User: The target is a plasmid stabilization system family protein, and its largely helical site mixes greasy side chains with charged and polar ones. How can an antibody cover the former without burying the latter unpaired?

Target: MDFVVAPEARQDLIEIHNYISNDNPDAGARIIDDIFVAFAKLARRPNMGHLRHDLTTRNVRFWPVHSYLIIYDPNVVPIGIARVLSAYRDITKLME

Starting Fv: VH: QVQLQESGPGLVKPSETLSLTCTVSGFSINEANWHWVRQAPGKGLEWLGVIIRDGVAFYNTPFTSRLTISVDTSKNQFSLKLSSVTAADTAVYYCARSTYTLSFHWGQGTLVTVSS VL: EIVLTQSPDFQSVTPKEKVTITCRASQSISNSLHWYQQKPDQSPKLLIKHKPTSLSGIPSRFSGSGSGTDFTLTINSLEAEDAATYYCQQYFIIFTTFGQGTKLEIK

This is the structural model for those sequences.
């Protein structure tokens, strides 16, 4: 099973990579690797993530990796990676 | 000093599976991302795919149905299998280690010829 | 999917001349581009990382510039040993692609 990274999630990943790599390039590479490993796991088991109706009415699931949340559509094949956002941000506002 | 050495058969028959191994010396295979790149005679470099931690591999789109990359941590090796080969798969095959900016440390390369 | 297009494909050059090779990306890639030199029967050799940084053992006559979609490798005062094929490489997170190559020959 594969995954598709939406344009917004691509930009999110670029920003994460640039932010982390500026301070600690090796840590940035490991965090990015962990995010992509999670994408592969979610593609194999699409319902592994959690519904968060407190954060959005959209039919998407959430999966944490380090301080980031993967937000994805489990209901399409291949699954759709919608966003990858810092867990410390206002997710409700960013999901509008 | 990090060294990468490709090994495997130099001749493979059409329709069979091309299988190569890259042996890594001077560096733990768990500490980097590992790539395969090939170069057909007289042609440019073609990225095939990468294997990252936990044995998760990602492939260039044309190869997703035929290519498998795997790692054997106990031997400090990673491998390529390319199924259903044709003459178009004749190339020098390189293994490579990438840094966080994907600059490559290359192996020596090994020529694989697909011929009857 | 990002395509890298190099120019020229081939150039015959005279020693001591200044040589410029370009690489154009189909989409903006910021400064995520490397240059490699490959001589016959050898593996590629990293020449320039995306931002100009000192690389041990690389002659100062080689320099890289550009950003966004347009990147340039410059060889100031070409030497005979610089006859080779040159490739640009871009990366996007864990994925990478190469340009088609530029072959330099000495007249």
């Amino acid at each position: 099973m594969d995954f598709v990274v939406a344009p917004e999630a691509r930009q999110d990943l670029i920003e994460i990579h640039n932010y982390i790599s500026n301070d600690n390039p090796d840590a940035g590479a490991r965090i990015i690797d962990d995010i992509f490993v999670a994408f592969a796991k979610l593609a194999r088991r699409p319902n592994m993530g959690h519904l968060r109706h407190d954060l959005t009415t959209r039919n998407v699931r959430f999966w944490p990796v380090h301080s980031y949340l993967i937000i994805y559509d489990p209901n399409v094949v291949p699954i759709g990676i919608a966003r990858v956002l810092s867990a410390y941000r206002d997710i409700t506002k960013l999901m509008e | 000093q990090v060294q990468l050495q490709e090994s495997g058969p130099g001749l493979v028959k059409p329709s069979e599976t091309l299988s190569l191994t890259c042996t890594v010396s001077g560096f733990s295979i768990n500490e980097a991302n590992w790539h395969w790149v090939r170069q057909a005679p007289g042609k440019g470099l073609e990225w095939l795919g990468v294997i990252i931690r936990d044995g998760v591999a990602f492939y260039n789109t044309p190869f997703t149905s035929r290519l498998t990359i795997s790692v054997d941590t106990s031997k400090n090796q990673f491998s390529l299998k390319l199924s259903s080969v044709t003459a178009a798969d004749t190339a020098v095959y390189y293994c490579a280690r990438s840094t966080y900016t994907l600059s490559f440390h290359w192996g020596q390369g090994t020529l694989v010829t697909v011929s009857s | 999917e990002i395509v890298l297009t190099q120019s020229p494909d081939f150039q015959s050059v005279t020693p001591k001349e200044k040589v410029t090779i370009t690489c154009r990306a189909s989409q903006s890639i910021s400064n995520s581009l490397h240059w490699y030199q490959q001589k016959p029967d050898q593996s590629p050799k990293l020449l320039i990382k995306h931002k100009p940084t000192s690389l041990s053992g690389i002659p100062s006559r080689f320099s890289g510039s550009g950003s966004g979609t347009d990147f340039t490798l410059t060889i100031n005062s070409l030497e005979a040993e610089d006859a080779a094929t040159y490739y640009c490489q871009q990366y996007f997170i864990i994925f990478t692609t190469f340009g088609q190559g530029t072959k330099l020959e000495i007249k």

Reply: That depends on where each side chain lands. Every structure and outcome here is computed, and none is confirmed by experiment. Binder residues carry VH or VL, and numbering runs sequentially along each chain instead of following an antibody scheme.

User: The first step is VH R53K+L102P with VL I93L+I94Q. VH R53 meets target D33 and D34 near R30, while VH L102 has no steady contact. In CDR-L3, VL I93 touches target L13, I14, H17, I32 and F36, and VL I94 touches target F36. How do these substitutions alter the interaction?

Reply: The predicted interaction is essentially unaltered, so the start remains the current lead. VH K53 keeps the salt bridge to target D34, and VL Q94 hydrogen-bonds to target D33, but VL L93 retains only target L13 and F36. Gains and losses may cancel.

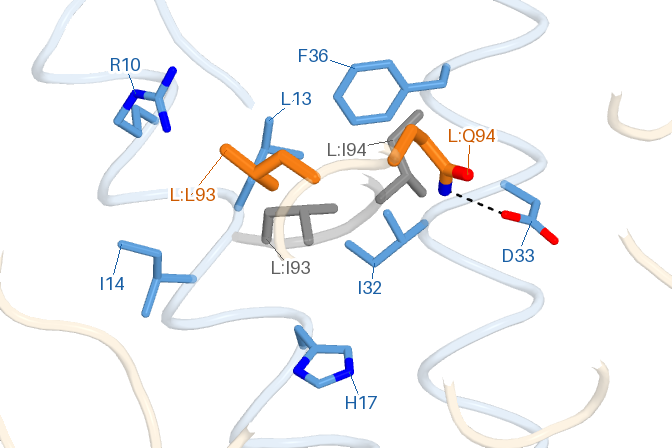
VL I93L+I94Q near target L13, D33 and F36, with old side chains gray, new ones orange and target residues blue. These views use one predicted model apiece and draw its polar contacts as dashes; the text follows the consensus of the predictions, so the two can differ.

User: Next is VH D54I+V56F with VL I93S+F95L. VH D54 has no steady partner, VH V56 touches target V37, VL I93 covers the hydrophobic patch, and VL F95 meets target F36. Does this raise, lower or preserve binding?

Reply: It lowers predicted binding greatly and is dropped. No reliable pose emerges. Serine may be too small and polar for the patch, though any of the four substitutions could contribute.

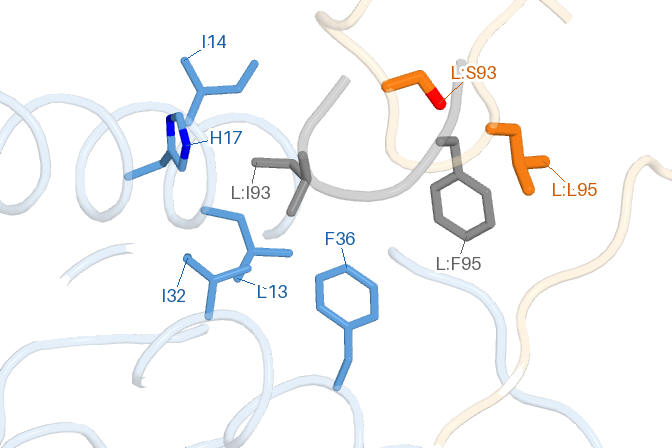
VL I93S+F95L laid onto the earlier pose, near target L13, I32 and F36.

User: Is VL I93T alone, replacing the isoleucine on that patch, going to bind worse?

Reply: Yes, it is predicted to be far worse, with no dependable pose, so isoleucine stays. Threonine is similarly branched but smaller and carries a hydroxyl, which suggests that this spot needs nonpolar bulk.

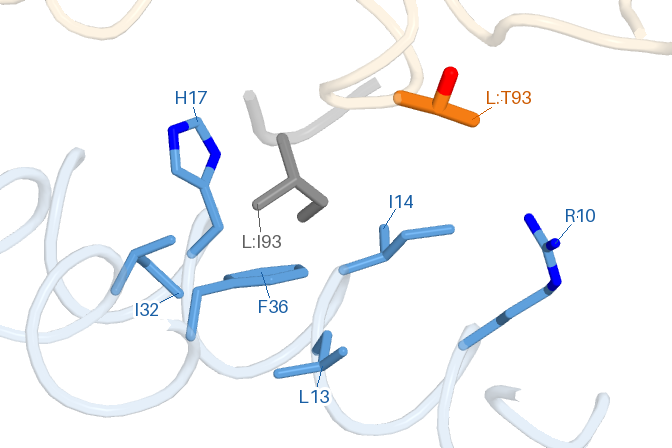
VL I93T laid onto the earlier pose, among target L13, I14, H17, I32 and F36.

User: Consider VH N33T+R53G+D54S with VL F92Y. VH N33 hydrogen-bonds to target D33, VH R53 pairs with target D34, VH D54 is unengaged, and VL F92 rests on target R10 and I14. Does this improve or worsen binding?

Reply: It sharply worsens modelled binding and is discarded. The pose is too uncertain to give contacts. Changing the partners of both target aspartates is a plausible cause, but it is not isolated.

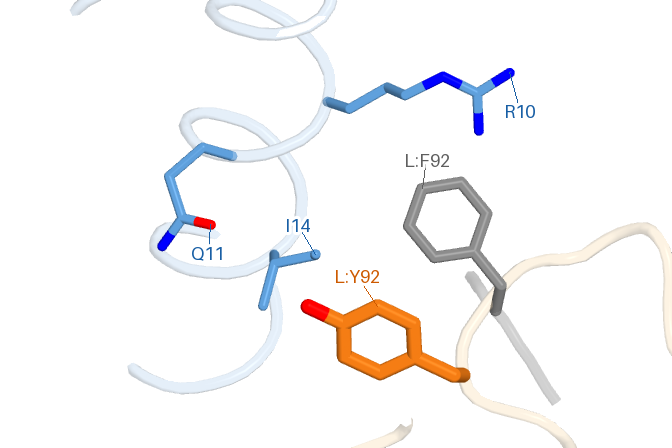
VL F92Y laid onto the earlier pose, beside target R10, Q11 and I14.

User: VL S32, in CDR-L1, makes no lasting contact. How does VL S32H alter the interaction?

Reply: The predicted interaction is enhanced, making this the current lead. Histidine hydrogen-bonds to target N18, probably spanning a gap that serine is too short to cross.

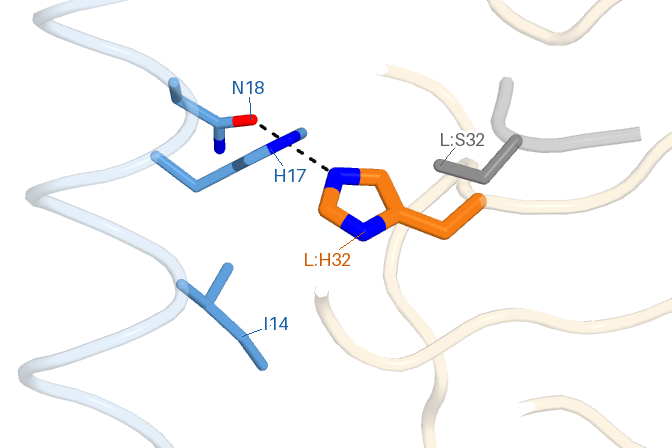
VL S32H beside target I14, H17 and N18.

User: VL F92 now lies against target R10, L13 and I14. Does VL F92S raise, lower or preserve binding?

Reply: It lowers computed binding, so phenylalanine stays. Serine hydrogen-bonds to target R10, while VL I93 trades target H17 for I14. The new bond apparently cannot repay the lost hydrophobic cover.

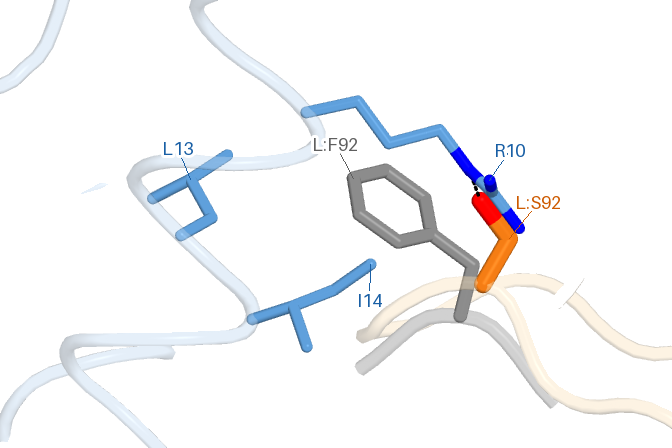
VL F92S beside target R10, L13 and I14.

User: VH G55, in CDR-H2, has no regular partner. Is the VH G55E variant going to bind worse?

Reply: No, about equally in the prediction, and the current lead stands. The glutamate sits near the like-charged target D34, while VH R53 gains a salt bridge to target D33, perhaps offsetting the repulsion.

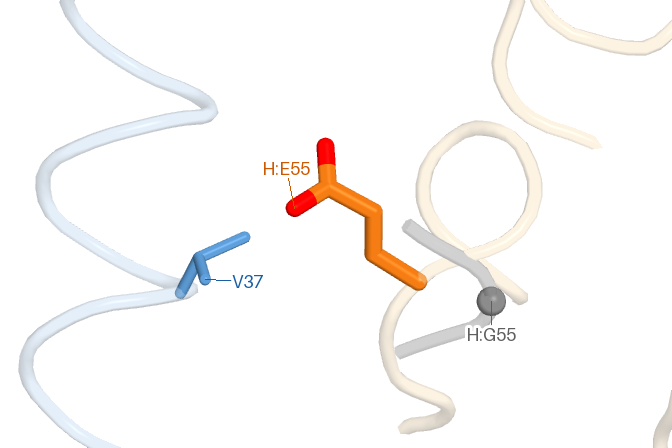
VH G55E with target V37.

User: The next step is VH N33Y+I52Y with VL F92Y+F95M. VH N33 bonds to target D33, VH I52 touches target D33 and V37, and the VL phenylalanines cover target R10, L13, I14 and F36. Does binding improve or worsen?

Reply: Predicted binding worsens greatly, and the set is dropped. Without a trustworthy pose, crowding by three new tyrosines is only a guess.

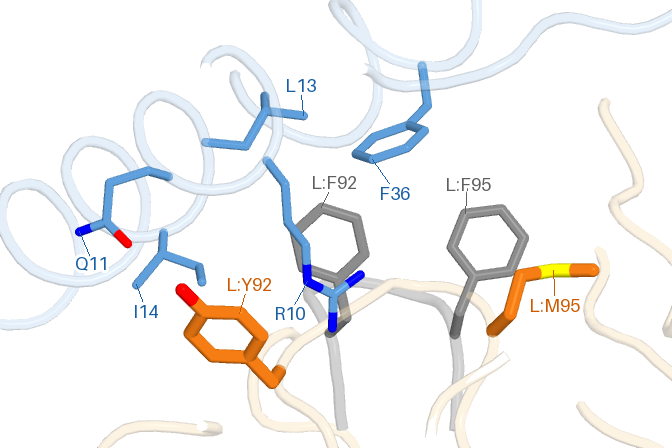
VL F92Y+F95M laid onto the earlier pose, near target R10, I14 and F36.

User: Take VL S30N+F92L+I93L+I94N. VL S30 has no steady contact, VL F92 touches target R10, L13 and I14, VL I93 touches target L13, H17, I32 and F36, and VL I94 meets target F36. How does the interaction change?

Reply: The modelled interaction is greatly enhanced, and this becomes the current lead. The pose shifts. VL N30 hydrogen-bonds to target N18 and N22, and VL L92 rests on target I14. VL L93 spans target R10, L13, I14, H17 and I32, adding a backbone hydrogen bond with that histidine. VL N94 bonds to target D33 and the backbone of target A29, while VH Y100 loses target H17 and S21.

The gain may come from keeping hydrophobic cover while satisfying nearby polar groups, but no single substitution can take the credit.

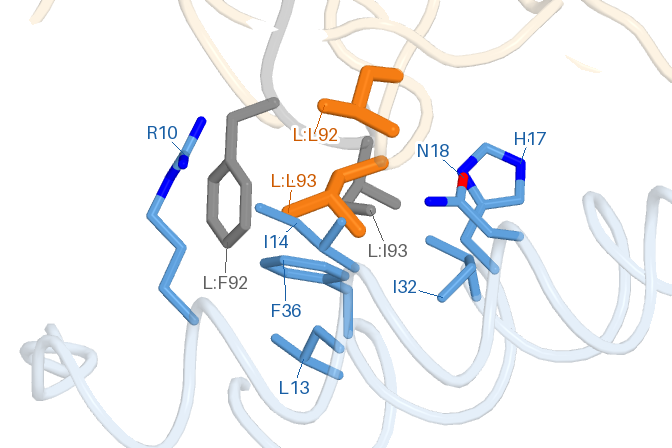
VL F92L+I93L among target R10, L13, I14, H17 and I32.

User: VL F95 still leans on target F36. Does VL F95Q raise, lower or preserve binding?

Reply: It roughly preserves predicted binding and is not carried forward. Glutamine only grazes target F36, so the aromatic contact seems dispensable in this pose.

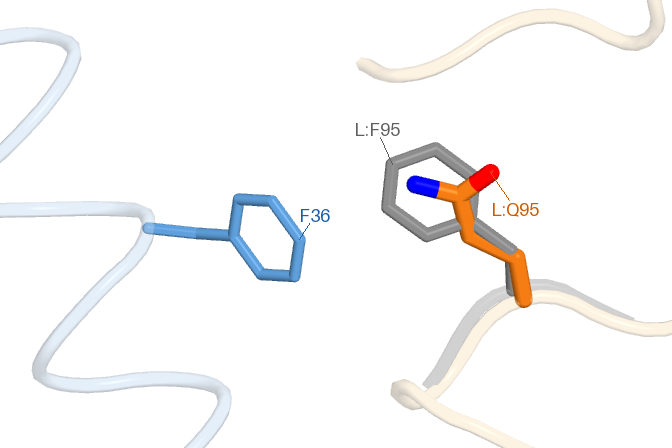
VL F95Q beside target F36.

User: Now VH N33K+R53K+G55E with VL N31I. VH N33 bonds to target D33, VH R53 meets target D34 and V37, VH G55 is unengaged, and VL N31 brushes target N22. Is this variant going to bind worse?

Reply: No, it is expected to bind better and becomes the current lead. VH K33 forms a salt bridge with target D33, VH K53 keeps the arginine's contacts, and VH E55 has no steady partner. VL I31 rests on target S21 and VL Y91 gains target H17, although VL N30 loses both hydrogen bonds. Giving each aspartate a positive partner may help, but the four substitutions are not separated.

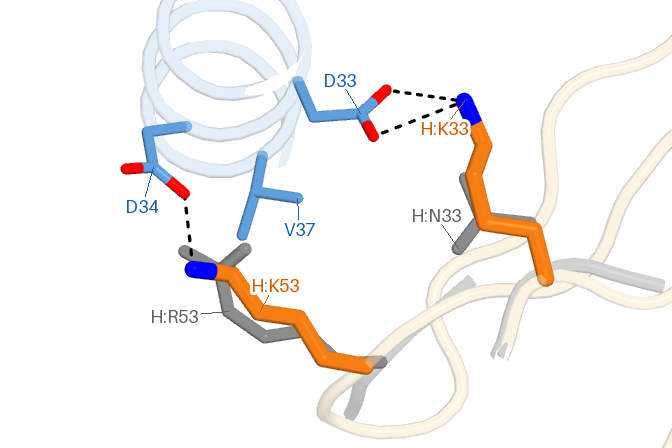
VH N33K+R53K facing target D33, D34 and V37.

User: What about VH D54E+F58M with VL L92V+F95I? VH D54 now pairs with target K41, VH F58 touches target F3 and F36, VL L92 touches target I14, and VL F95 touches target F36. Does this improve or worsen binding?

Reply: It worsens computed binding and is set aside. VH E54 loses the salt bridge, VH M58 loses target F3, and VL I95 has no stable contact, while VL V92 keeps target I14. VH I52 also disengages. Together these losses probably outweigh a new salt bridge from VH E55 to target R44.

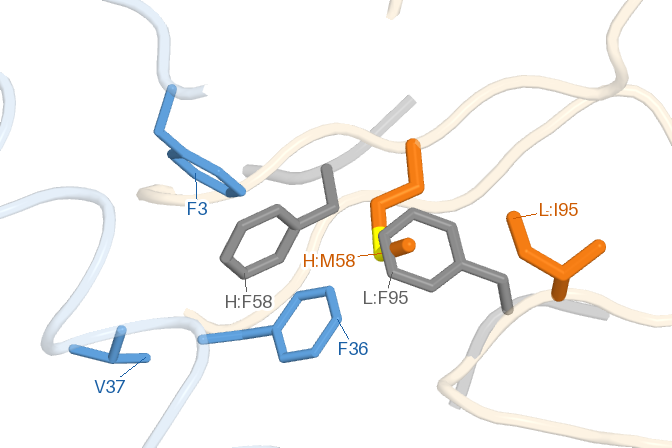
VH F58M and VL F95I near target F3, F36 and V37.

User: Next is VH I52R+F58R with VL Y91F+L92T. VH I52 touches target D33 and V37, VH F58 touches target F3 and F36, VL Y91 meets target H17, and VL L92 meets target I14. How is the interaction altered?

Reply: The predicted interaction is greatly diminished, so the current lead stands. VH R52 pairs with target D33 and D34, but VH K53 loses its own salt bridge. VH R58 keeps only target F36, and both new VL residues merely skim target H17. The added charge may compete for acids that are already paired, while hydrophobic packing is lost.

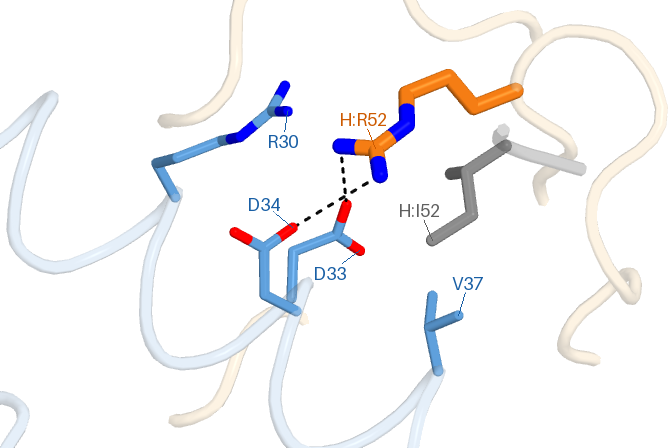
VH I52R near target R30, D33, D34 and V37.

User: VL N94 hydrogen-bonds to target A29 and D33 and lies against target I32. Does VL N94L raise, lower or preserve binding?

Reply: It lowers modelled binding, so asparagine stays. Leucine touches target F36 instead, and its side chain cannot hydrogen-bond. This isolated substitution suggests that the amide's bonds are worth more here than extra grease.

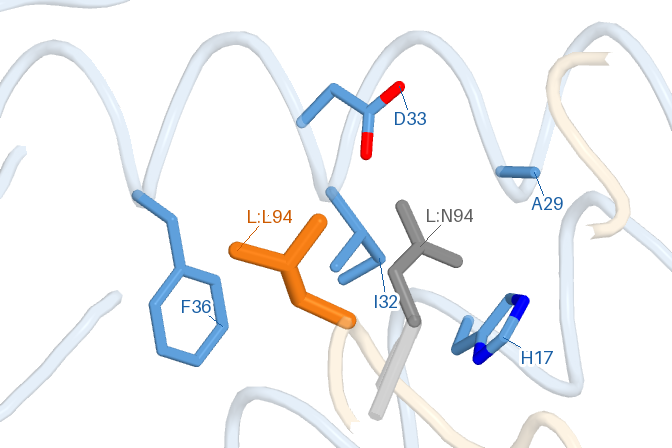
VL N94L among target A29, I32, D33 and F36.

User: VL N30 rests on target N18. Is the VL N30H variant going to bind worse?

Reply: No, predicted binding is about equal, and asparagine is retained. Histidine keeps that contact and hydrogen-bonds to target N22. The contacts do not explain why the extra bond brings no clear gain.

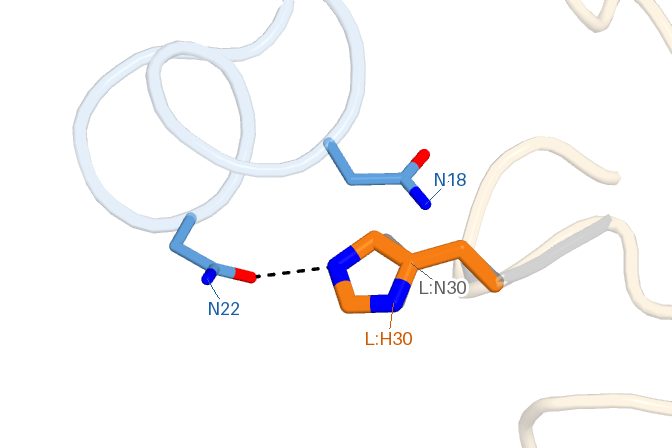
VL N30H beside target N18 and N22.

User: VL L92 touches target I14. Does VL L92F, restoring the starting residue, improve or worsen binding?

Reply: It greatly worsens predicted binding, so leucine stays. Phenylalanine still touches target I14, but VL N94 loses its hold on target A29 and I32. The larger ring, tolerated in the earlier pose, probably disturbs how the loop sits in this one.

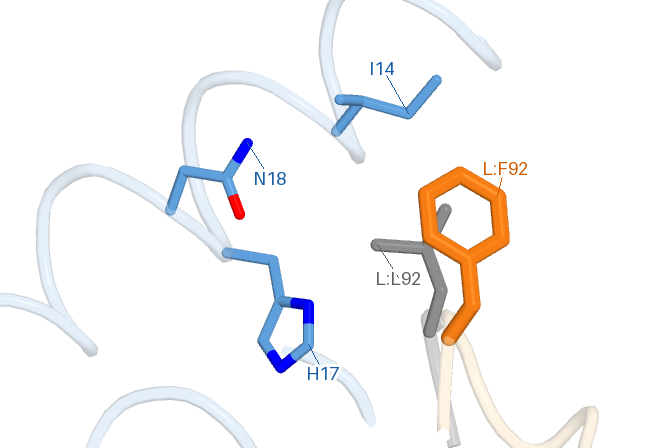
VL L92F beside target I14, H17 and N18.

User: VL Y91 lies against target H17. How does VL Y91H alter the interaction?

Reply: It leaves the computed interaction about the same and is not adopted. Histidine hardly reaches target H17, suggesting that this contact contributes little.

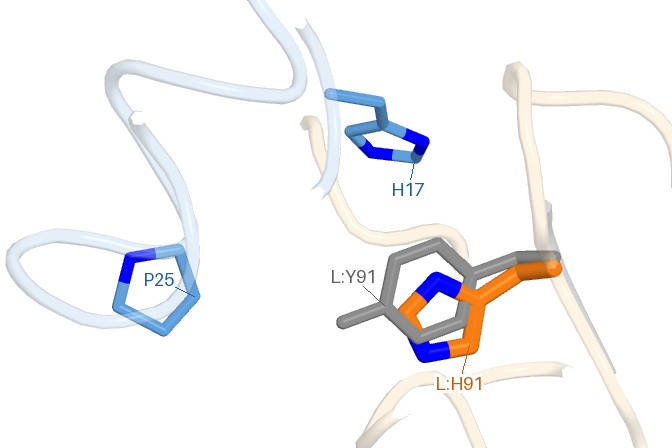
VL Y91H with target H17 and P25.

User: Which design is best overall, and what does this target want?

Reply: The best carries VH N33K+R53K+G55E and VL S30N+N31I+S32H+F92L+I93L+I94N. It is predicted to bind far better than the start, with a confidently modelled interface.

Final Fv: VH: QVQLQESGPGLVKPSETLSLTCTVSGFSINEAKWHWVRQAPGKGLEWLGVIIKDEVAFYNTPFTSRLTISVDTSKNQFSLKLSSVTAADTAVYYCARSTYTLSFHWGQGTLVTVSS VL: EIVLTQSPDFQSVTPKEKVTITCRASQSINIHLHWYQQKPDQSPKLLIKHKPTSLSGIPSRFSGSGSGTDFTLTINSLEAEDAATYYCQQYLLNFTTFGQGTKLEIK

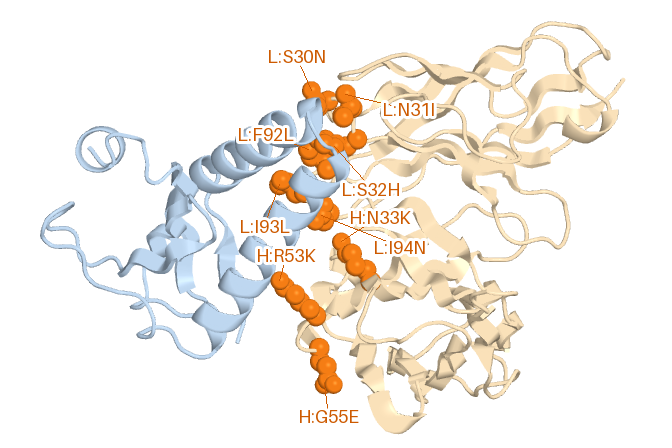
The whole final complex, with the target pale blue, the binder pale orange and side chains that differ from the start as orange spheres.

The predictions favor a CDR-L3 that combines nonpolar cover with a polar anchor: leucines at VL 92 and 93 over target L13, I14 and H17, and asparagine at VL 94 bonding to target A29 and D33. Histidine at VL 32 supplies a useful hydrogen bond to target N18.

On VH, they favor lysines at 33 and 53 opposite target D33 and D34, aspartate at 54 opposite target K41, and hydrophobic residues at 52 and 58 against target V37, F3 and F36, although that evidence comes from combined substitutions. VL 30, 91 and 95 and VH 55 each tolerate the single substitution tried there.

The predictions disfavor small polar residues at VL 92 or 93, phenylalanine at VL 92 once the pose has shifted, and leucine in place of the VL 94 amide. Less certainly, they also disfavor trading the hydrophobic VH contacts for more positive charge.